Designing a minibinder against a YybH family protein

The surface covered by the binder was a stretch of β-sheet and the helix beside it, on a YybH family protein from Bacteroidota. No binding was measured, and every structure and outcome here is a computed prediction.

Target: MDSVASHFAEDCIQLPPNQPPIIGNENFKEVWNQNIQIGQWDFDLRTEKVKASGDLATEYGTYTLSFTPNENSPIPAMTDHGSYVVLWEKIDQEWKVLWDAPVSDLPLPGSGPELSPEE

Starting binder, 64 residues: SRTFRSSEERIDFLLDMAKEIAKNADSPLDPEFIASMVRFHYVAMGNEEAEEVFEEFLRRLKEQ

Co-folded model of the target and the binder:
Amino acid sequence: MDSVASHFAEDCIQLPPNQPPIIGNENFKEVWNQNIQIGQWDFDLRTEKVKASGDLATEYGTYTLSFTPNENSPIPAMTDHGSYVVLWEKIDQEWKVLWDAPVSDLPLPGSGPELSPEE
Amino acid sequence: SRTFRSSEERIDFLLDMAKEIAKNADSPLDPEFIASMVRFHYVAMGNEEAEEVFEEFLRRLKEQ
């Protein structure tokens, strides 16, 4: 049932914006399972470039994120958009995400550039 | 997530995603890799996986 996690390598690394790295598929599954308990997280991914060589490939793209809370959510509905780089690896004849690195277009929370209107 | 009226519409959507990915590669990509990216993108959108649909999608992708 953790269909998203099945696309990630056992030793995957995820680098969510402004958060510590999530190391390993088991840790990712725990985080994802917690996330889906408070609502639905929809990512629209649009590939911009792909470079492949042998059993490794990189994907650069853009994303939009829409979060729809359920009754358990401590946070409101939100959206985000940005870019991502994903390293793919062919492992045991299956292509898996090895590294996933999104970069949000939104300003840093409370510590953005001096010229930020919210600062 | 998206609502599809049939398995054929869903497969067509997957094939369109594959075309978009393939045109953004600097060289021909292995069909199984394209299918893996499409499957991940599709699930990330909040759609439910349907193994039989992905099997047919991959079969058609390999025939091209």
């Amino acid at each position: 049932m953790d269909s998203v996690a099945s696309h990630f390598a056992e030793d995957c690394i995820q680098l969510p914006p402004n958060q510590p790295p999530i190391i390993g598929n088991e840790n990712f599954k725990e985080v994802w399972n917690q996330n889906i308990q408070i609502g639905q997280w929809d990512f629209d991914l649009r590939t911009e470039k792909v470079k492949a060589s042998g059993d490794l490939a990189t994907e650069y793209g853009t994303y939009t994120l829409s979060f729809t809370p359920n009754e358990n959510s401590p946070i409101p509905a939100m959206t985000d958009h940005g870019s991502y780089v994903v390293l793919w690896e062919k492992i045991d004849q299956e292509w898996k995400v090895l590294w996933d690195a999104p970069v949000s277009d939104l300003p840093l929370p409370g510590s953005g550039p001096e010229l930020s209107p919210e600062e | 997530s998206r609502t599809f009226r049939s398995s054929e519409e869903r497969i067509d959507f997957l094939l369109d995603m594959a075309k978009e990915i393939a045109k953004n590669a600097d060289s021909p990509l292995d069909p199984e890799f394209i299918a893996s990216m499409v499957r991940f993108h599709y699930v990330a959108m909040g759609n439910e996986e349907a193994e039989e649909v992905f099997e047919e999608f991959l079969r058609r992708l390999k025939e091209q």

The binder's second helix laid F33, M37 and F40 across a hydrophobic patch that included target V50, W88 and W95. On either side, binder N24, A44 and M45 made backbone hydrogen bonds to target strands. A script chose the changes, all in the binder, and each mutant was compared with the reference, the best design so far.

The mutant with D30Y, S36F, A44N and E49T was worth a look, because it was predicted to impair binding severely. It could not be placed reliably on the target. Loop residue D30 had formed a salt bridge with target K90, which tyrosine cannot do, but no single change could be blamed.

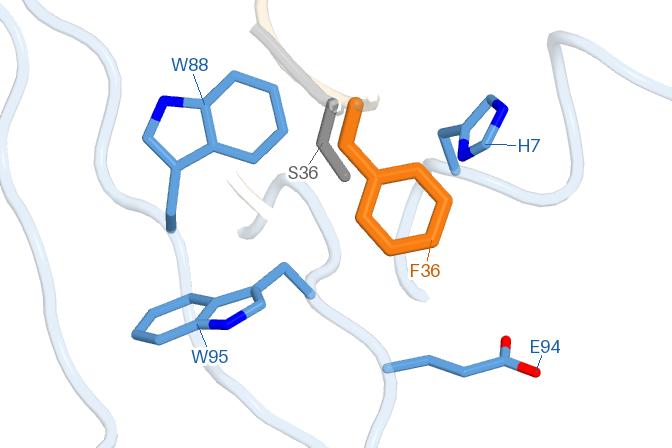
S36F near target H7, W88, E94 and W95, with the old side chain gray, the new one orange and target residues blue. Throughout, dashed lines are the polar contacts of just the one model drawn; some don't hold up in repeat predictions, and the text doesn't count them.

The model said that F40L, H41Y, V43Y and A44S, all in the second helix, weakened the interface. Y41 added hydrogen bonds to target T47 and Y84, and Y43 leaned against target S3. However, L40 lost the phenylalanine's contacts with target L45 and V97, and S44 also let go of L45. Poorer hydrophobic packing may have outweighed the polar gains.

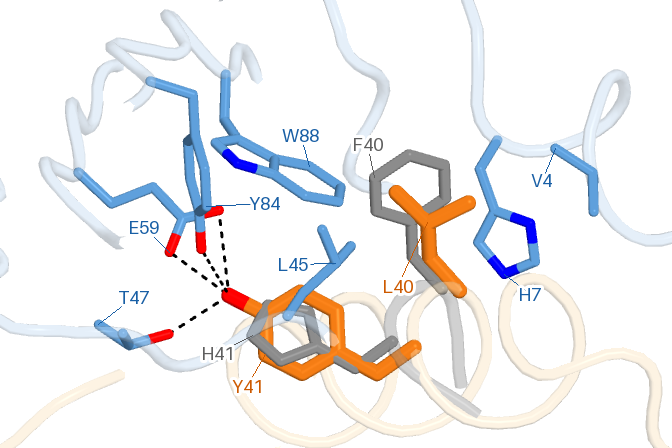
F40L and H41Y with target V4, H7, L45, T47, E59, Y84 and W88.

A25K, D30E, E32Y and F33Y together probably impaired binding badly, on the model's estimate. No dependable complex emerged. F33 had rested among target V50, A57, W88 and W95, where a hydroxyl could be costly to bury, though that remained conjecture.

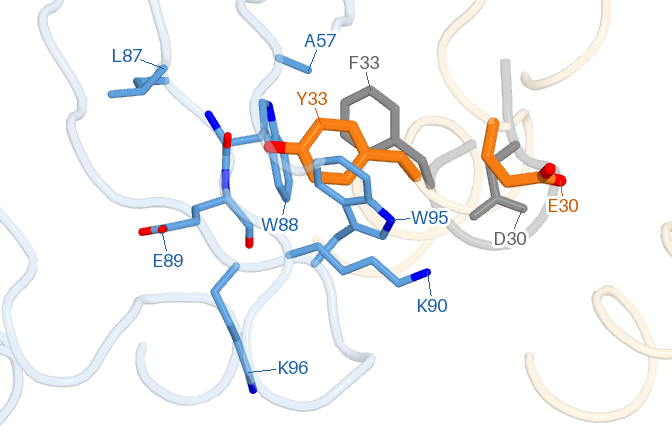
F33Y and D30E, laid onto the earlier design's pose, near target A57, W88, K90 and W95.

E32R, F33L, H41P and E49N deserved a look for a large predicted loss of binding. L33 kept most of the phenylalanine's partners, but P41 gave up the hydrogen bond to target E59, and N49 the one to target H7. Binder A44 and M45 also lost their backbone bonds to target F43, plausibly because proline distorted the helix just before them.

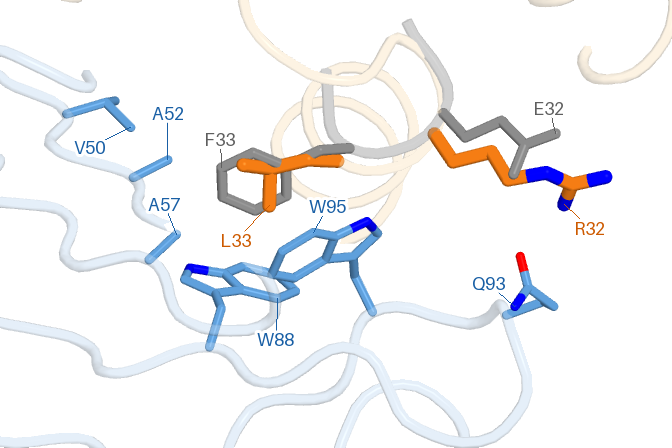
F33L and E32R with target V50, A57, W88, Q93 and W95.

According to the model, S1V, E32D, S36A and E49R weakened the interface. At the binder's N-terminus, V1 added contact with target Q40, while D32 and A36 stayed peripheral. The charge reversal at loop position 49 removed the hydrogen bond to target H7, a possible but unproven cause.

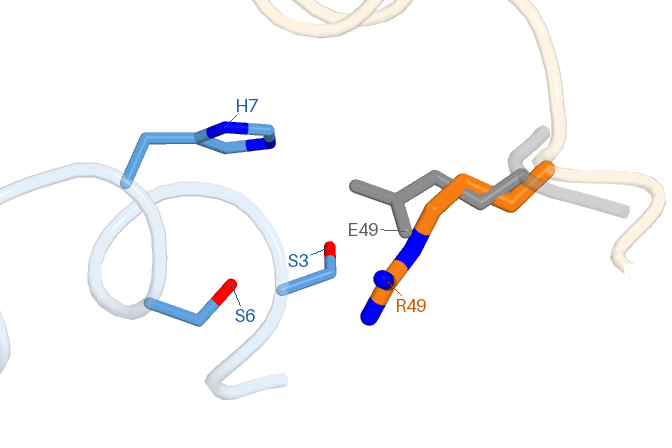
E49R beside target S3, S6 and H7.

N24Y, D26E, A44T and G46A were expected to impair binding greatly. Y24, ending the first helix, lost asparagine's hydrogen bond to the backbone of target T47. E26 touched target K51 without the earlier salt bridge, and T44 no longer bonded to target F43. The binder's hold had apparently loosened on both sides of the patch.

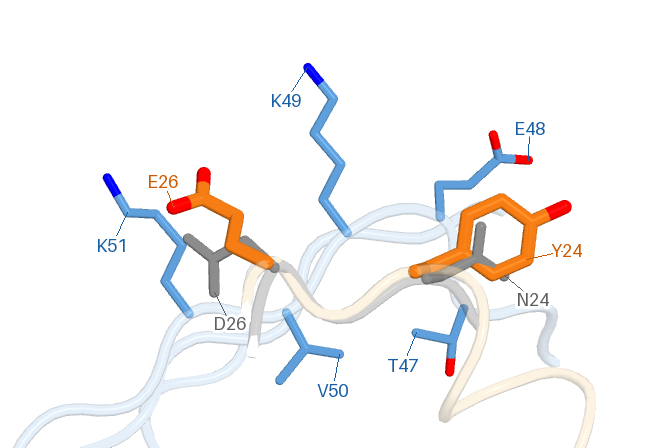
N24Y and D26E along target T47, E48, K49, V50 and K51.

D30N, M37W, F40M and A44R merited attention, because modelled binding fell sharply. N30 lost the salt bridge to target K90. W37 gained a hydrogen bond to target E59 but left V50, and M40, like leucine earlier, missed target L45 and V97. With R44 in place, the backbone bonds to target F43 disappeared too.

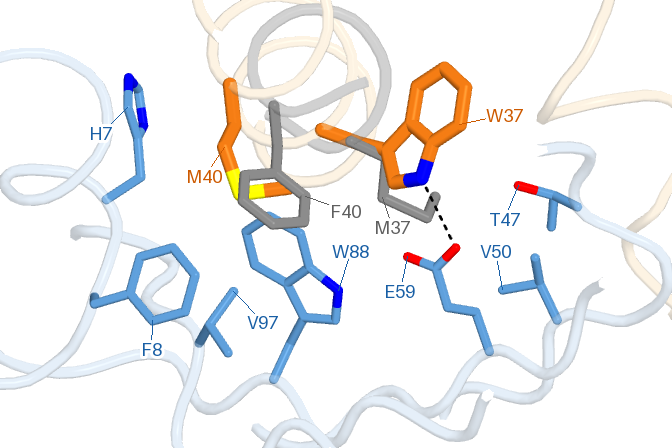
F40M and M37W with target H7, F8, V50, E59, W88 and V97.

The model said that A25D, D26E, F33Y and M37A weakened the interface drastically. It found no trustworthy binding arrangement, as with the previous mutant containing Y33. Alanine would also remove most of the side chain with which M37 had covered target V50 and W88, so the hydrophobic centre may have suffered twice.

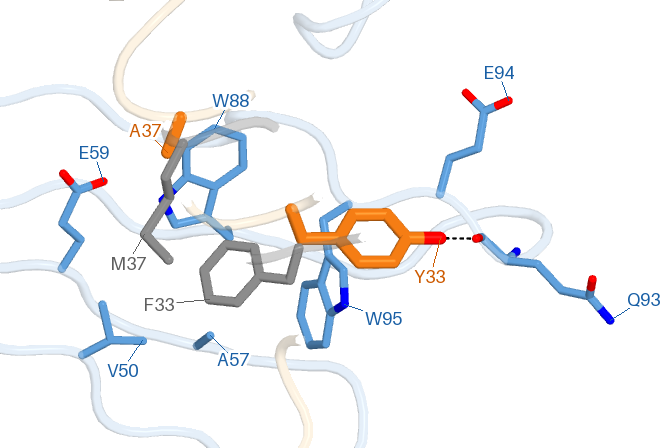
F33Y and M37A near target V50, A57, E59, W88 and W95.

D26L alone probably improved binding, by the model's reckoning. This loop residue traded its salt bridge with target K51 for packing against K49 and K51, and gained a backbone hydrogen bond to target V50. Binder S27 now met K51 and bonded to the backbone of target A52. Lysines have long aliphatic stems, and leucine lying along them seemingly seated the loop better than an exposed ion pair had. This mutant became the reference.

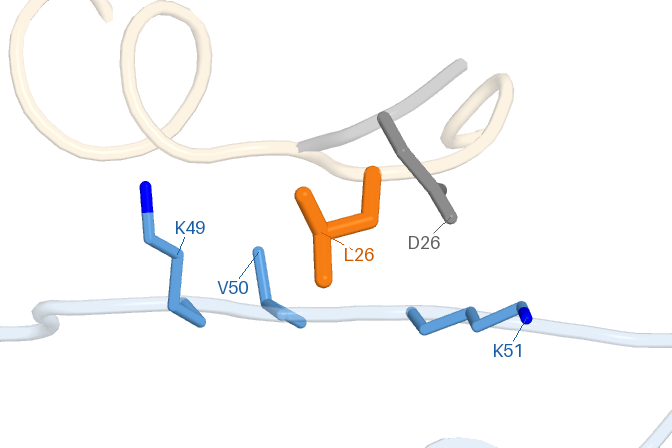
D26L against target K49, V50 and K51.

D30S, F33L, H41K and A44M, added to D26L, were worth a look, because they improved predicted binding further. In the reference, D30 no longer held a steady contact and A44 only grazed the target. M44 reached target V4, W32, F43 and L45 and restored the backbone bond to F43. K41 replaced histidine's hydrogen bond to target E59 with a salt bridge and also bonded to target T47 and Y84. L33 kept target A57, W88 and W95 but lost V50, while S30 contributed little contact. M44 and K41 looked the likeliest sources of the gain, but neither was added alone. All four changes entered the reference.

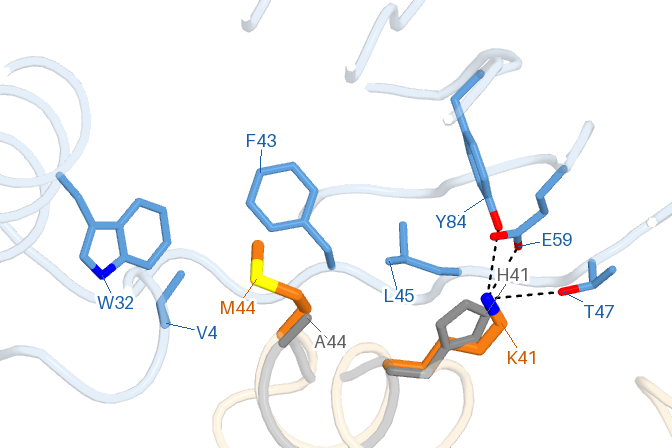
H41K and A44M with target V4, W32, F43, L45, T47, E59 and Y84.

The model said that S27T left the interface intact. Threonine kept this loop position's contact with target K51 and its hydrogen bond to the backbone of A52, so the extra methyl seemed to add nothing. The reference retained serine.

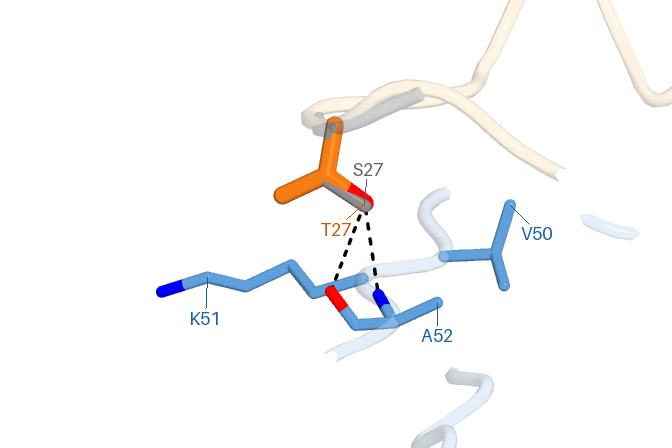
S27T beside target V50, K51 and A52.

N24R probably made no difference to computed binding. Arginine kept the backbone pairing with target V50 and lay against T47, but lost the side-chain hydrogen bond there and approached the like charge of target R46. These effects may have cancelled, and N24 stayed.

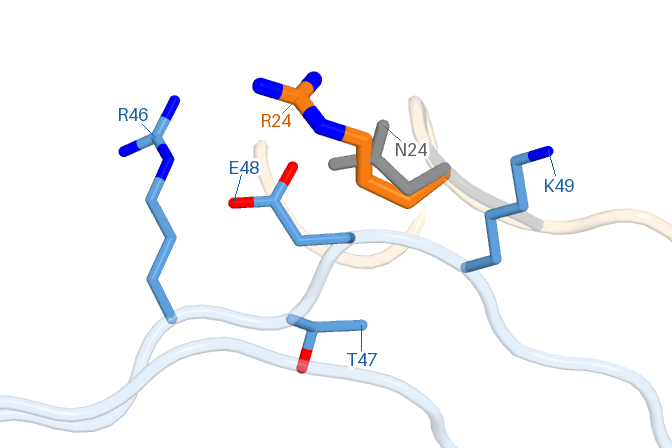
N24R near target R46, T47, E48 and K49.

T3V was worth a look, because it did not move predicted binding. Neither side chain, in the binder's N-terminal loop, made lasting contact with the target. The change was not kept.

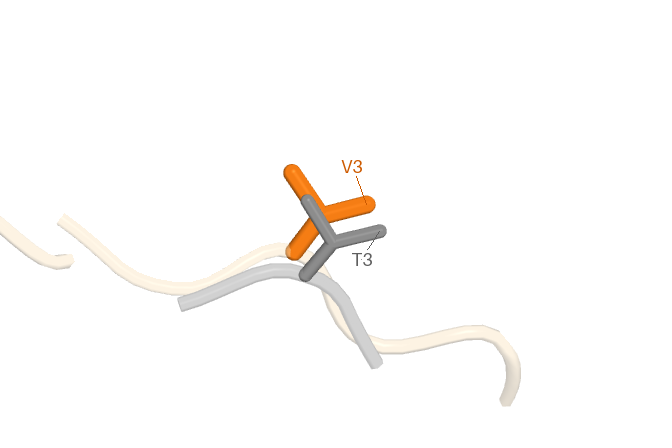
T3V, with no target residue close enough to be drawn.

In the model, R39K left the interface about as strong as before. Arginine had rested against target H7 from the second helix, whereas lysine only brushed it, suggesting that this contact mattered little. The reference kept R39.

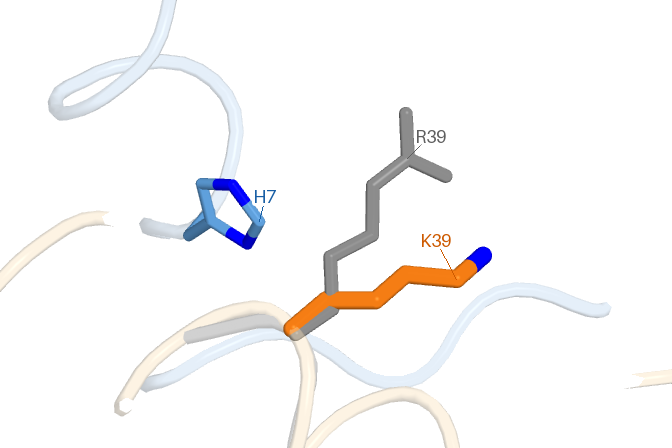
R39K next to target H7.

S36W was expected to make no real difference to binding. Serine had hardly reached the target from the second helix, while tryptophan met target H7, E94 and W95. Binder L33 lost contact with target W88, however, so packing may simply have been redistributed. S36 stayed.

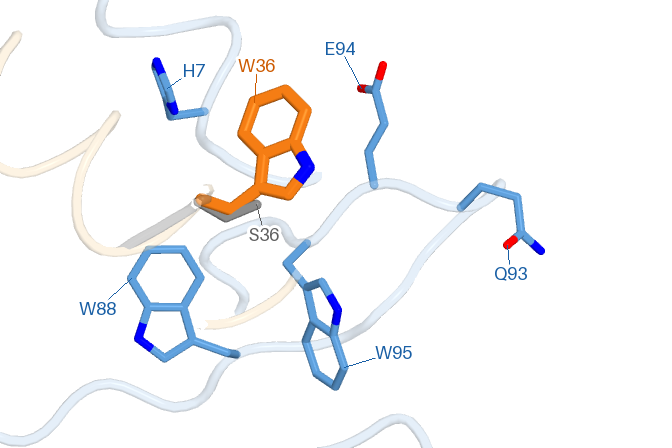
S36W with target H7, W88, E94 and W95.

M44D repaid a look, because it impaired predicted binding. Of methionine's partners, target V4, W32, F43 and L45, aspartate retained only L45. The backbone bonds to F43 went, as did the bond from binder K41 to target Y84. A short, charged side chain evidently suited this hydrophobic pocket poorly, and this single change supported a real role for M44.

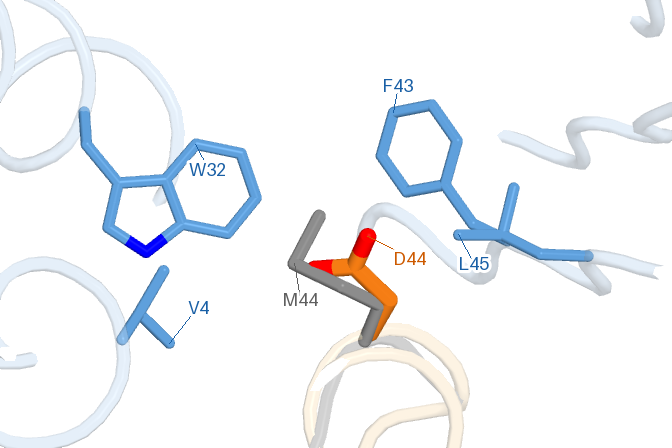
M44D among target V4, W32, F43 and L45.

The model said that I21F, S36K, M37R and E49Q weakened the interface greatly. F21, in the first helix, met target T47 and V50, and K36 and R37 formed salt bridges with target E94 and E59, respectively. But the binder shifted, K41 lost its bonds to target T47 and E59, and Q49 lost those to target S3 and H7. R37 appeared to compete for K41's partners while abandoning target V50.

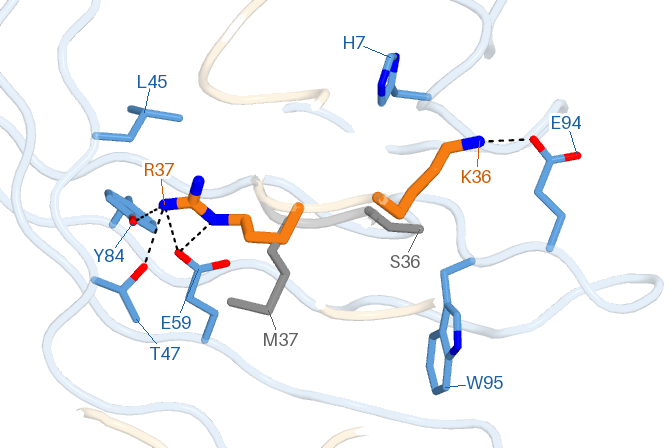
M37R and S36K with target H7, T47, E59, Y84, E94 and W95.

The best design overall thus carried D26L, D30S, F33L, H41K and A44M. It was predicted to bind better than the start, with a confidently modelled interface.

Final binder: SRTFRSSEERIDFLLDMAKEIAKNALSPLSPELIASMVRFKYVMMGNEEAEEVFEEFLRRLKEQ

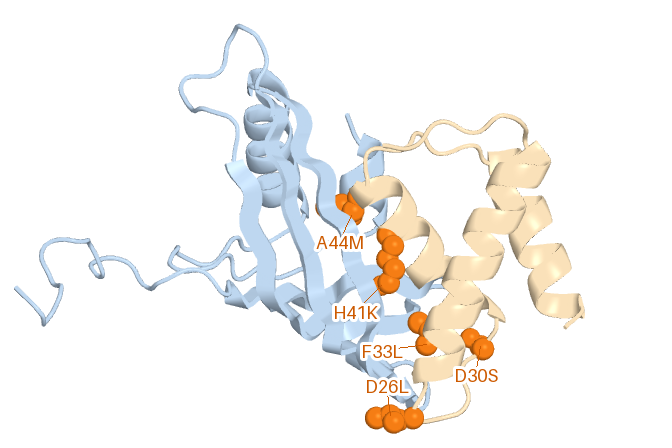
The final complex, with the target pale blue, the binder pale orange and the side chains that differ from the start as orange spheres.

For this target, the predictions favored a hydrophobic helix face held by backbone hydrogen bonds on either side. The clearest preferences were for leucine at binder position 26, along target K49 and K51, and methionine at 44, in the pocket around target W32. The best design covered target W88 and its neighbours with L33, M37 and F40, set K41 against target E59, and used small polar side chains at 24 and 27 to reach the target's backbone. Binder positions 3, 24, 27, 36 and 39 each tolerated a single substitution without gain.

The predictions argued against aspartate at binder position 44. More tentatively, since these changes came in groups, they disfavored tyrosine at 33, proline at 41, smaller side chains at 40, and replacing M37 or E49. Extra salt bridges were no guarantee of better predicted binding when existing contacts were disturbed.